How does a binder grip a protein surface where aromatic rings lie among acidic and basic side chains? The rings offer greasy area to cover, but each charge that loses its water needs a partner in return. That is the problem posed by this site, formed mostly of strands, on the LPS export protein LptC from Saprospira. The binder is a nanobody, numbered sequentially along its chain.

Target sequence: MKYPLFLGLLLLFCACENSMQDVKRFEGMANSSVEEATEVEMLYSDSAVVRMRLQAPLMQEDRDEKEPKRIFPDGVEVEFYGRDKQISSQLTALYAEYSEKKRFIVLQDSVVIHNSQGEQLETEELFWDERKNEIYSDKFVKVTTPTEVMQGYGFRSDIEFKNWEIDSLSGIFESSSLLKNPEF

Starting nanobody: QVQLVESGGGLAKPGGSLRLSCVATGTSFVAVNMGWYRQAPGKDRELVAEIALDGSTDYADSVKGRFTISRDDAKNAVYLQMSDLKSEDTAVYYCNIFALEYVGGRSHLSDYWGQGTRVTVSS

The two are predicted to dock like this:
Amino acid sequence: MKYPLFLGLLLLFCACENSMQDVKRFEGMANSSVEEATEVEMLYSDSAVVRMRLQAPLMQEDRDEKEPKRIFPDGVEVEFYGRDKQISSQLTALYAEYSEKKRFIVLQDSVVIHNSQGEQLETEELFWDERKNEIYSDKFVKVTTPTEVMQGYGFRSDIEFKNWEIDSLSGIFESSSLLKNPEF
Amino acid sequence: QVQLVESGGGLAKPGGSLRLSCVATGTSFVAVNMGWYRQAPGKDRELVAEIALDGSTDYADSVKGRFTISRDDAKNAVYLQMSDLKSEDTAVYYCNIFALEYVGGRSHLSDYWGQGTRVTVSS
């Protein structure tokens, strides 16, 4: 009578509520139209000149959405190019969402931009509006230059991070003193 | 969660005018783009007009010069002033809000749709 005991053990595992919930979650995910791509590269051009290159380890897209968005749950790296075809600035974030139809990007978690002039922005959230050719944040920002560290709330810049402004400046420090006391 | 309340539809004569209104309510969101779509019987939903946060607009060719979109960010409202109405403008008009929404500790991009308001232009 070996098989009845073995069948009894299988029925106990099949009756587990966690297994039933896991099967329902898997079936729900299998029924969604979410598609994934790995090692993604996206290029944006203006007048046949590449202006931006986005790279990401993972992209997700729900094809059942009327206006689907693209999600980058494992982060992005973005290079912005000047007209001389050199990188004018680089951006990293741990999370992003992109609407191609609306031409709008939200970047989140450890957002960092630096430019070729040695300036660096750090914030938790950044918006990229392609139609306005503008990047901005409504959050706390820290901008580090070769001489100063500036902190405040609200930020606006062109996409090359050349012309930027902090809306509500709350502090200015010498960069050398901040290098001695790193922000933690 | 964003909820949309549409109003201002109804019956009009050819050459007449109507003003559609849509008010978005909810917490922790920003309406990035607001717009109006329409669906005539037996046809696909089509864009009528859209207005971005900076005030820039986009219109379907069939309504240019006759319809005007505007937004009021203090009220989270979008309006469609329809003038010189034609029988081909007869449709259900849907409000659309492209929103930045704070959910689960992140900002997410979301589309919201109204239930629709009927516009009928009798010949």

Every structure and binding change here is computed, not measured. Each mutant is compared with the parent sequence, the best design so far.

## Mutant 1: R106V/D111H

Problem: What would you expect from R106V/D111H?

Solution: Expect much weaker predicted binding, with no reliable modelled pose. In the parent, CDR3's R106 lies against target Y95 and forms a salt bridge with target D109, which valine cannot do. Binder D111 sits near target E67, an apparent repulsion. The two mutations' effects cannot be separated.

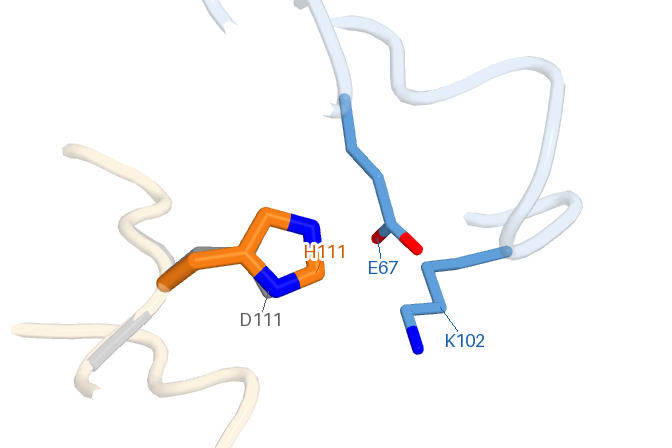
D111H, laid onto the parent's pose near target E67 and K102, with the old side chain gray, the new one orange and target residues blue. These views use one predicted model apiece and draw its polar contacts as dashes; the discussion ignores those that don't recur across predictions.

## Mutant 2: F98L

Problem: Would F98L be expected to bind less well than the parent?

Solution: Yes, far weaker binding is predicted, again without a trustworthy pose. The CDR3 phenylalanine rests on target S99, K102 and F104. Leucine is also greasy, so the ring's shape probably matters.

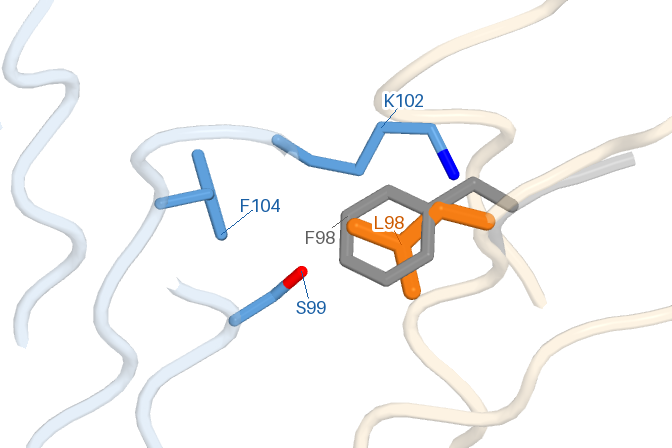
F98L with target S99, K102 and F104.

## Mutant 3: N33D/L100V

Problem: Is N33D/L100V predicted to be a stronger binder or a weaker one?

Solution: A much stronger one, by prediction, and it becomes the parent. In CDR1, N33 only grazes target R131, whereas aspartate forms a salt bridge with it. In CDR3, valine keeps leucine's contact with target F127. Binder S56 and Y102 gain hydrogen bonds to target K132 and E125. The new charge pair is a plausible cause, but neither mutation is tested alone.

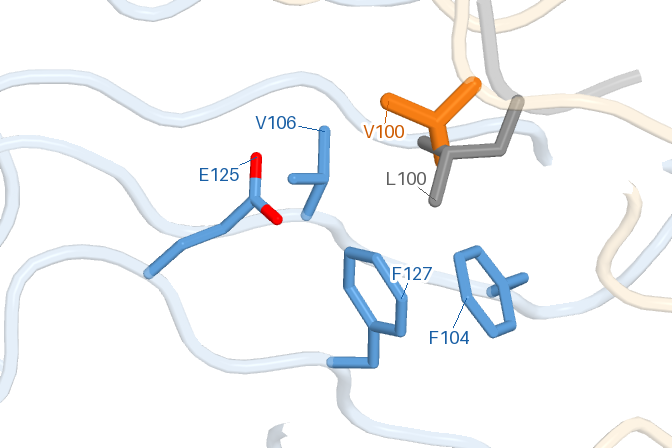
L100V with target F104, V106, E125 and F127.

## Mutant 4: H108W

Problem: What does H108W do to binding?

Solution: It sharply weakens predicted binding. The CDR3 histidine hydrogen-bonds to target E97, while tryptophan leans on target I71 instead. Binder S107 also loses a hydrogen bond to target Q108. Added bulk seems a poor trade for these polar links.

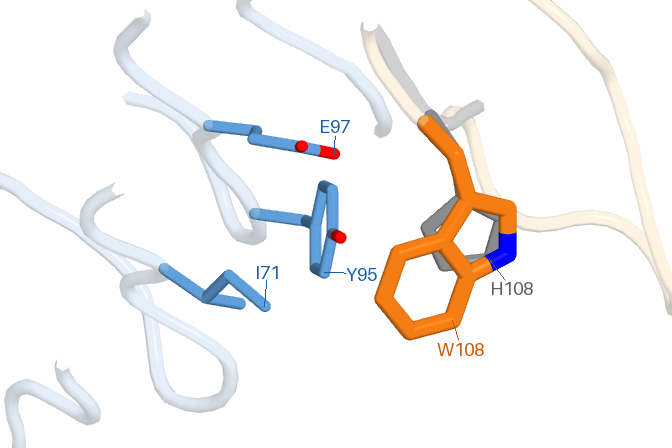
H108W with target I71, Y95 and E97.

## Mutant 5: L53F/F98I

Problem: What would you expect from L53F/F98I?

Solution: Much weaker binding is expected. CDR2 position 53 touches target Y136 with either side chain. Isoleucine at 98 keeps target K102 but loses S99 and F104, making it the likelier culprit.

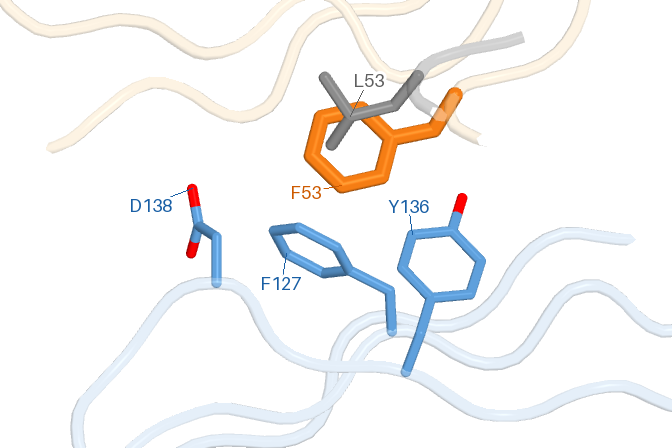
L53F with target F127, Y136 and D138.

## Mutant 6: Y102M/G105P

Problem: Would Y102M/G105P be expected to bind less well?

Solution: Yes, weaker binding is predicted. CDR3's Y102 touches and hydrogen-bonds to target E125, while methionine finds no lasting contact. Binder G105 makes a backbone hydrogen bond to target Q108, which proline, lacking an amide hydrogen, merely brushes. Either loss could be responsible.

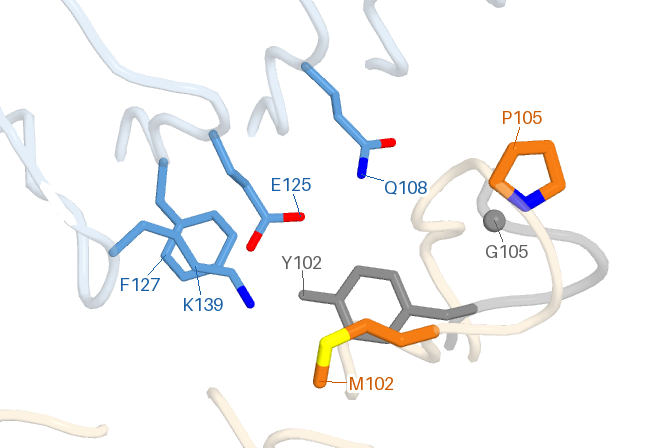
Y102M and G105P with target Q108, E125, F127 and K139.

## Mutant 7: F98M/R106M

Problem: Is F98M/R106M predicted to be stronger or weaker than the parent?

Solution: Far weaker, in the prediction, and no dependable pose emerges. Flexible methionines replace both the ring on target S99, K102 and F104 and the arginine on target Y95. Flat groups may suit both spots better.

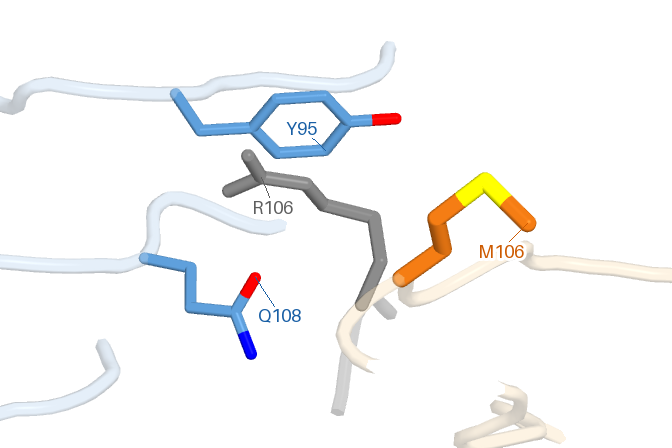
R106M, laid onto the parent's pose beside target Y95 and Q108.

## Mutant 8: N96Y

Problem: What does N96Y do to binding?

Solution: It strengthens predicted binding and is carried forward. The CDR3 asparagine hydrogen-bonds to target K102, which tyrosine hardly touches. However, binder D33 now nestles against that lysine and forms a salt bridge with it. The benefit may be indirect, with K102 exchanging a neutral partner for a charged one.

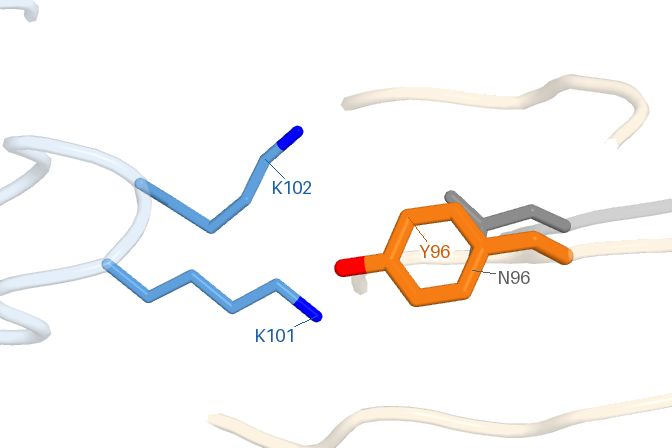
N96Y with target K101 and K102.

## Mutant 9: Y96K

Problem: What would you expect from Y96K?

Solution: Expect weaker predicted binding. Where tyrosine skims target K102, lysine forms a salt bridge with target E67, but binder E50 loses its bridge to target R131. A positive charge may fit badly so near the target's basic residues.

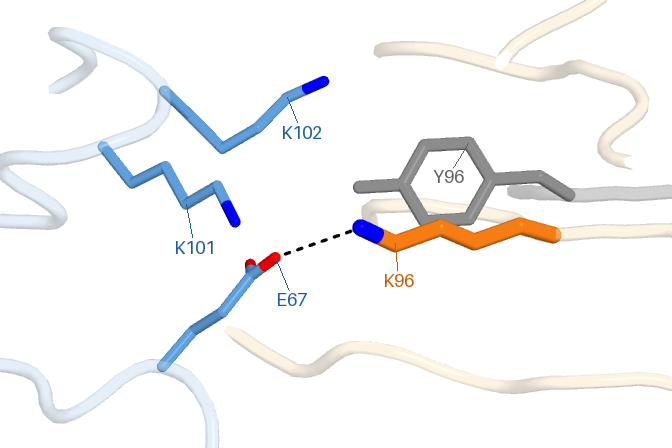
Y96K with target E67, K101 and K102.

## Mutant 10: Y96H/S107R

Problem: Would Y96H/S107R be expected to bind less well?

Solution: Yes, much weaker binding is predicted. Histidine, like tyrosine, scarcely meets target K102. At CDR3 position 107, arginine replaces serine's side-chain hydrogen bonds to target Q108 and E125 with a salt bridge to E125. It also approaches the positive target K139, and binder Y102 loses its hold on E125. Crowding may be the trouble, though Y96H could contribute.

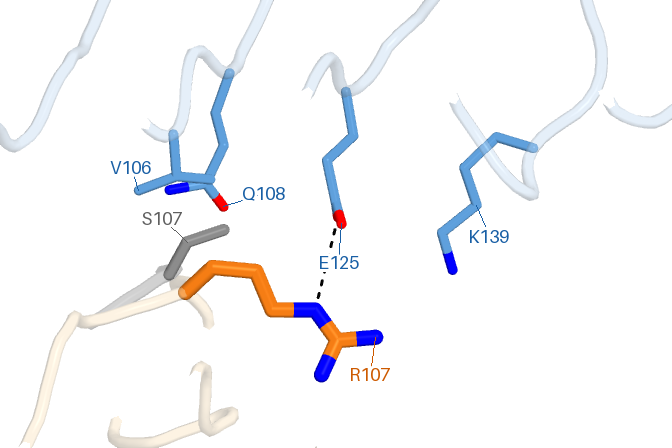
S107R with target V106, Q108, E125 and K139.

## Mutant 11: F98L

Problem: On the present parent, is F98L predicted to be a stronger binder or a weaker one?

Solution: A weaker one, by prediction. This time leucine has a pose, reaching target K102 and F104 but missing S99. It apparently covers too little of the ring's footprint.

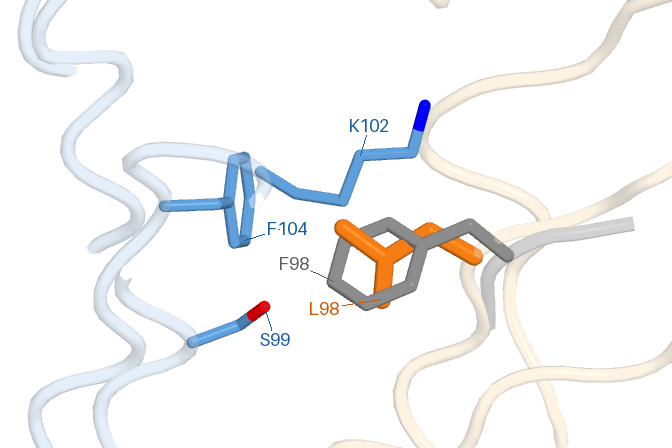
F98L with target S99, K102 and F104.

## Mutant 12: L53R/S107A

Problem: What does L53R/S107A do to binding?

Solution: It strengthens predicted binding, giving a new parent. Binder L53 by now has only a glancing contact with target Y136. Arginine lies against that ring and forms a salt bridge with target D138. Alanine gives up serine's side-chain hydrogen bonds but keeps the contact with target V106 and the backbone bond to target Q108. Arginine looks like the source of the gain, though it is never isolated.

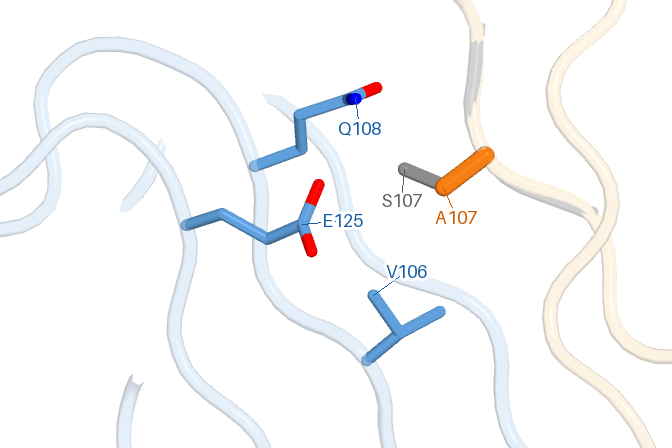
S107A with target V106, Q108 and E125.

## Mutant 13: F98I

Problem: What would you expect from F98I alone?

Solution: Much weaker binding is expected. Of the ring's three target partners, isoleucine retains only K102, and binder D33 and E50 both lose their salt bridges to that lysine. The ring may help hold K102 where the acids can reach it.

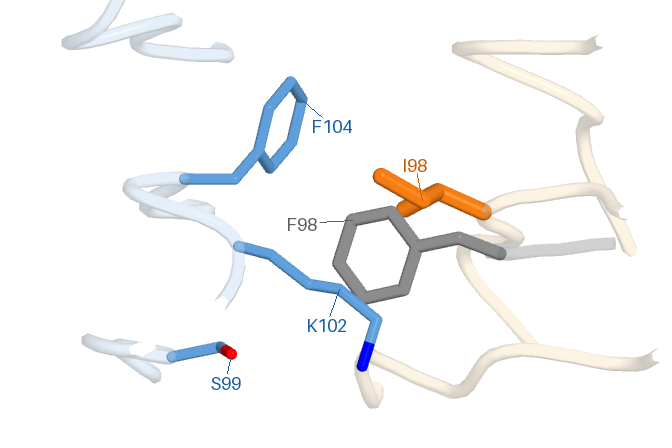
F98I with target S99, K102 and F104.

## Mutant 14: F98M

Problem: Would F98M alone be expected to bind less well?

Solution: Yes, far weaker binding is predicted. Methionine touches target K102 and F104 but not S99, and the same two salt bridges vanish. A flexible chain seems no substitute for the ring.

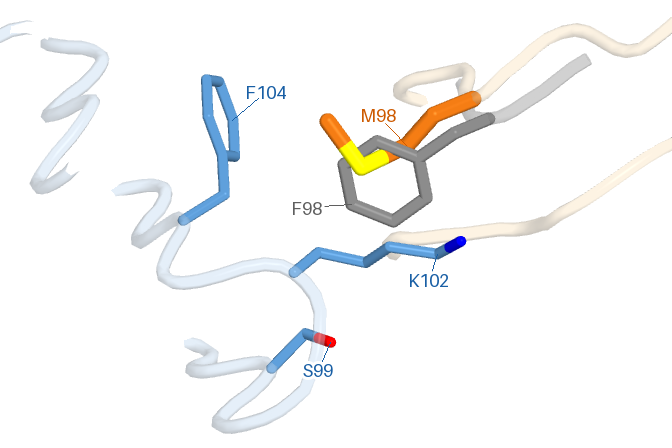
F98M with target S99, K102 and F104.

## Mutant 15: D33E/V100L

Problem: Is D33E/V100L predicted to be stronger or weaker than the parent?

Solution: Weaker, according to the model. Glutamate preserves the salt bridges to target K102 and R131 but loses aspartate's snug fit against K102. Leucine keeps target F127 and adds target V106, which binder A107 lets go. The shorter pair may simply fit better, though the contacts do not show which mutation matters.

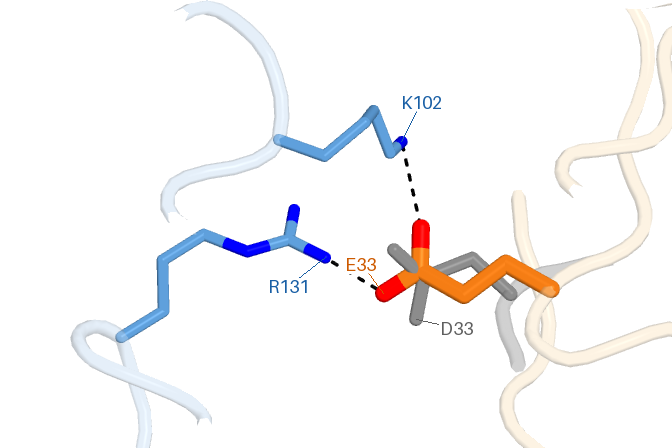
D33E with target K102 and R131.

## Mutant 16: D54Q

Problem: What does D54Q do to binding?

Solution: Nothing notable; predicted binding holds steady, and the parent stays. CDR2's D54 forms a salt bridge with target K132 but sits near the negative target E134. Glutamine sheds both attraction and repulsion and settles against target E134 and Y136, so the effects may cancel.

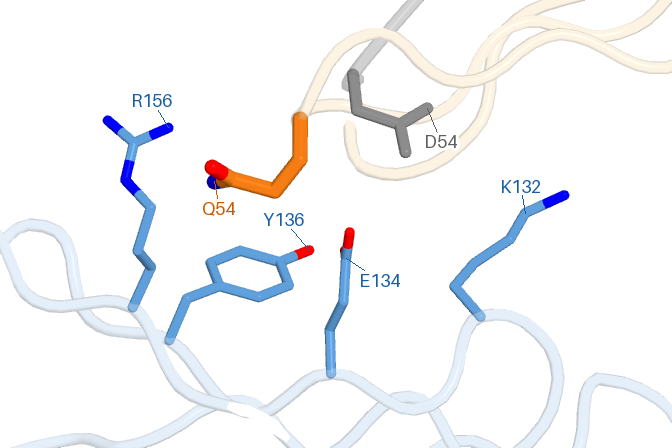
D54Q with target K132, E134, Y136 and R156.

## Mutant 17: F98W

Problem: What would you expect from F98W?

Solution: Expect weaker predicted binding. Tryptophan keeps all three target partners, S99, K102 and F104, so its own contacts do not explain the drop. Binder D33 no longer presses against K102, hinting that the larger ring disturbs its neighbours.

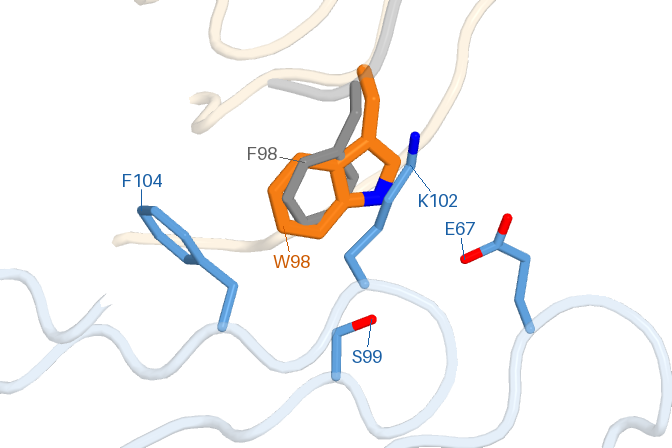
F98W with target E67, S99, K102 and F104.

## Mutant 18: R106E/L109I

Problem: Would R106E/L109I be expected to bind less well?

Solution: Yes, much weaker binding is predicted. Binder R106 lies on target Y95, hydrogen-bonds to target Q108 and pairs with target D109. Glutamate loses the bond and the bridge and only grazes Y95 and Q108. At CDR3 position 109, isoleucine keeps leucine's contacts except target Y98. The charge reversal is the likelier cause, but is not tested alone.

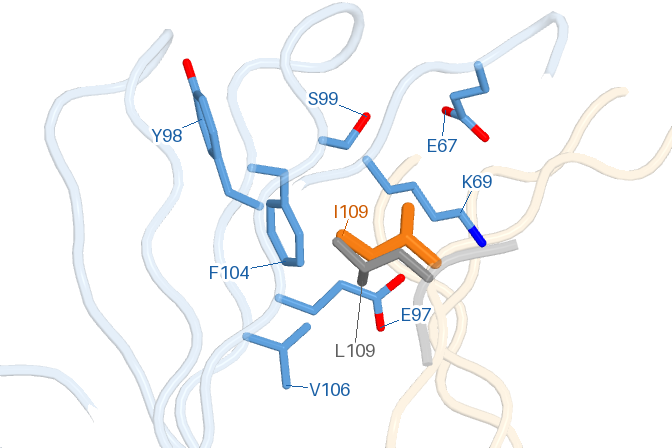
L109I with target E67, K69, E97, Y98, S99, F104 and V106.

## What this target wants

The best design is mutant 12, which carries N33D/L53R/N96Y/L100V/S107A and is predicted to bind far better than the starting nanobody.

Final sequence: QVQLVESGGGLAKPGGSLRLSCVATGTSFVAVDMGWYRQAPGKDRELVAEIARDGSTDYADSVKGRFTISRDDAKNAVYLQMSDLKSEDTAVYYCYIFAVEYVGGRAHLSDYWGQGTRVTVSS

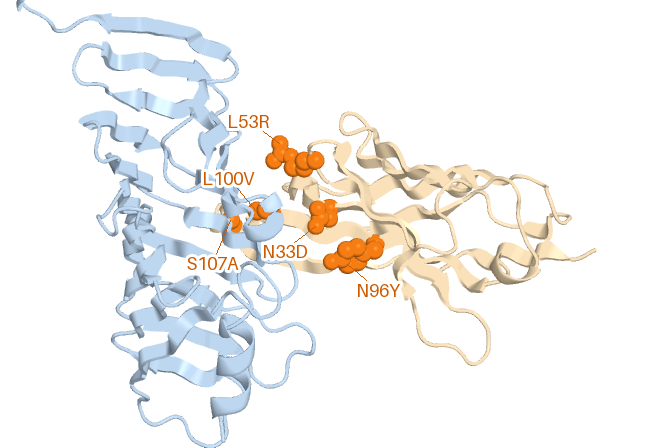
The final complex, with the target pale blue, the binder pale orange and side chains that differ from the start as orange spheres.

The predictions most clearly favor phenylalanine at binder position 98, against target S99, K102 and F104. Leucine, isoleucine, methionine and tryptophan all fare worse. Around it they favor acids, binder D33 and E50, facing target K102 and R131, with tyrosine rather than asparagine or lysine at binder position 96.

Further along CDR3, the favored design sets V100 on target F127, bonds Y102 to target E125 and H108 to target E97, and fastens the backbone of G105, A107 and L109 to the target. Binder L109 also covers target Y98, F104 and V106. Two binder arginines each combine a tyrosine contact with a salt bridge: R53 at target Y136 and D138, and R106 at target Y95 and D109. Apart from H108, the support for these choices comes from paired mutations and is less certain. Binder position 54 accepts aspartate or glutamine.

The predictions argue against tryptophan at binder position 108 and, more tentatively, against proline at 105, arginine at 107 or losing the arginine at 106. They also disfavor adding a salt bridge where it displaces existing contacts.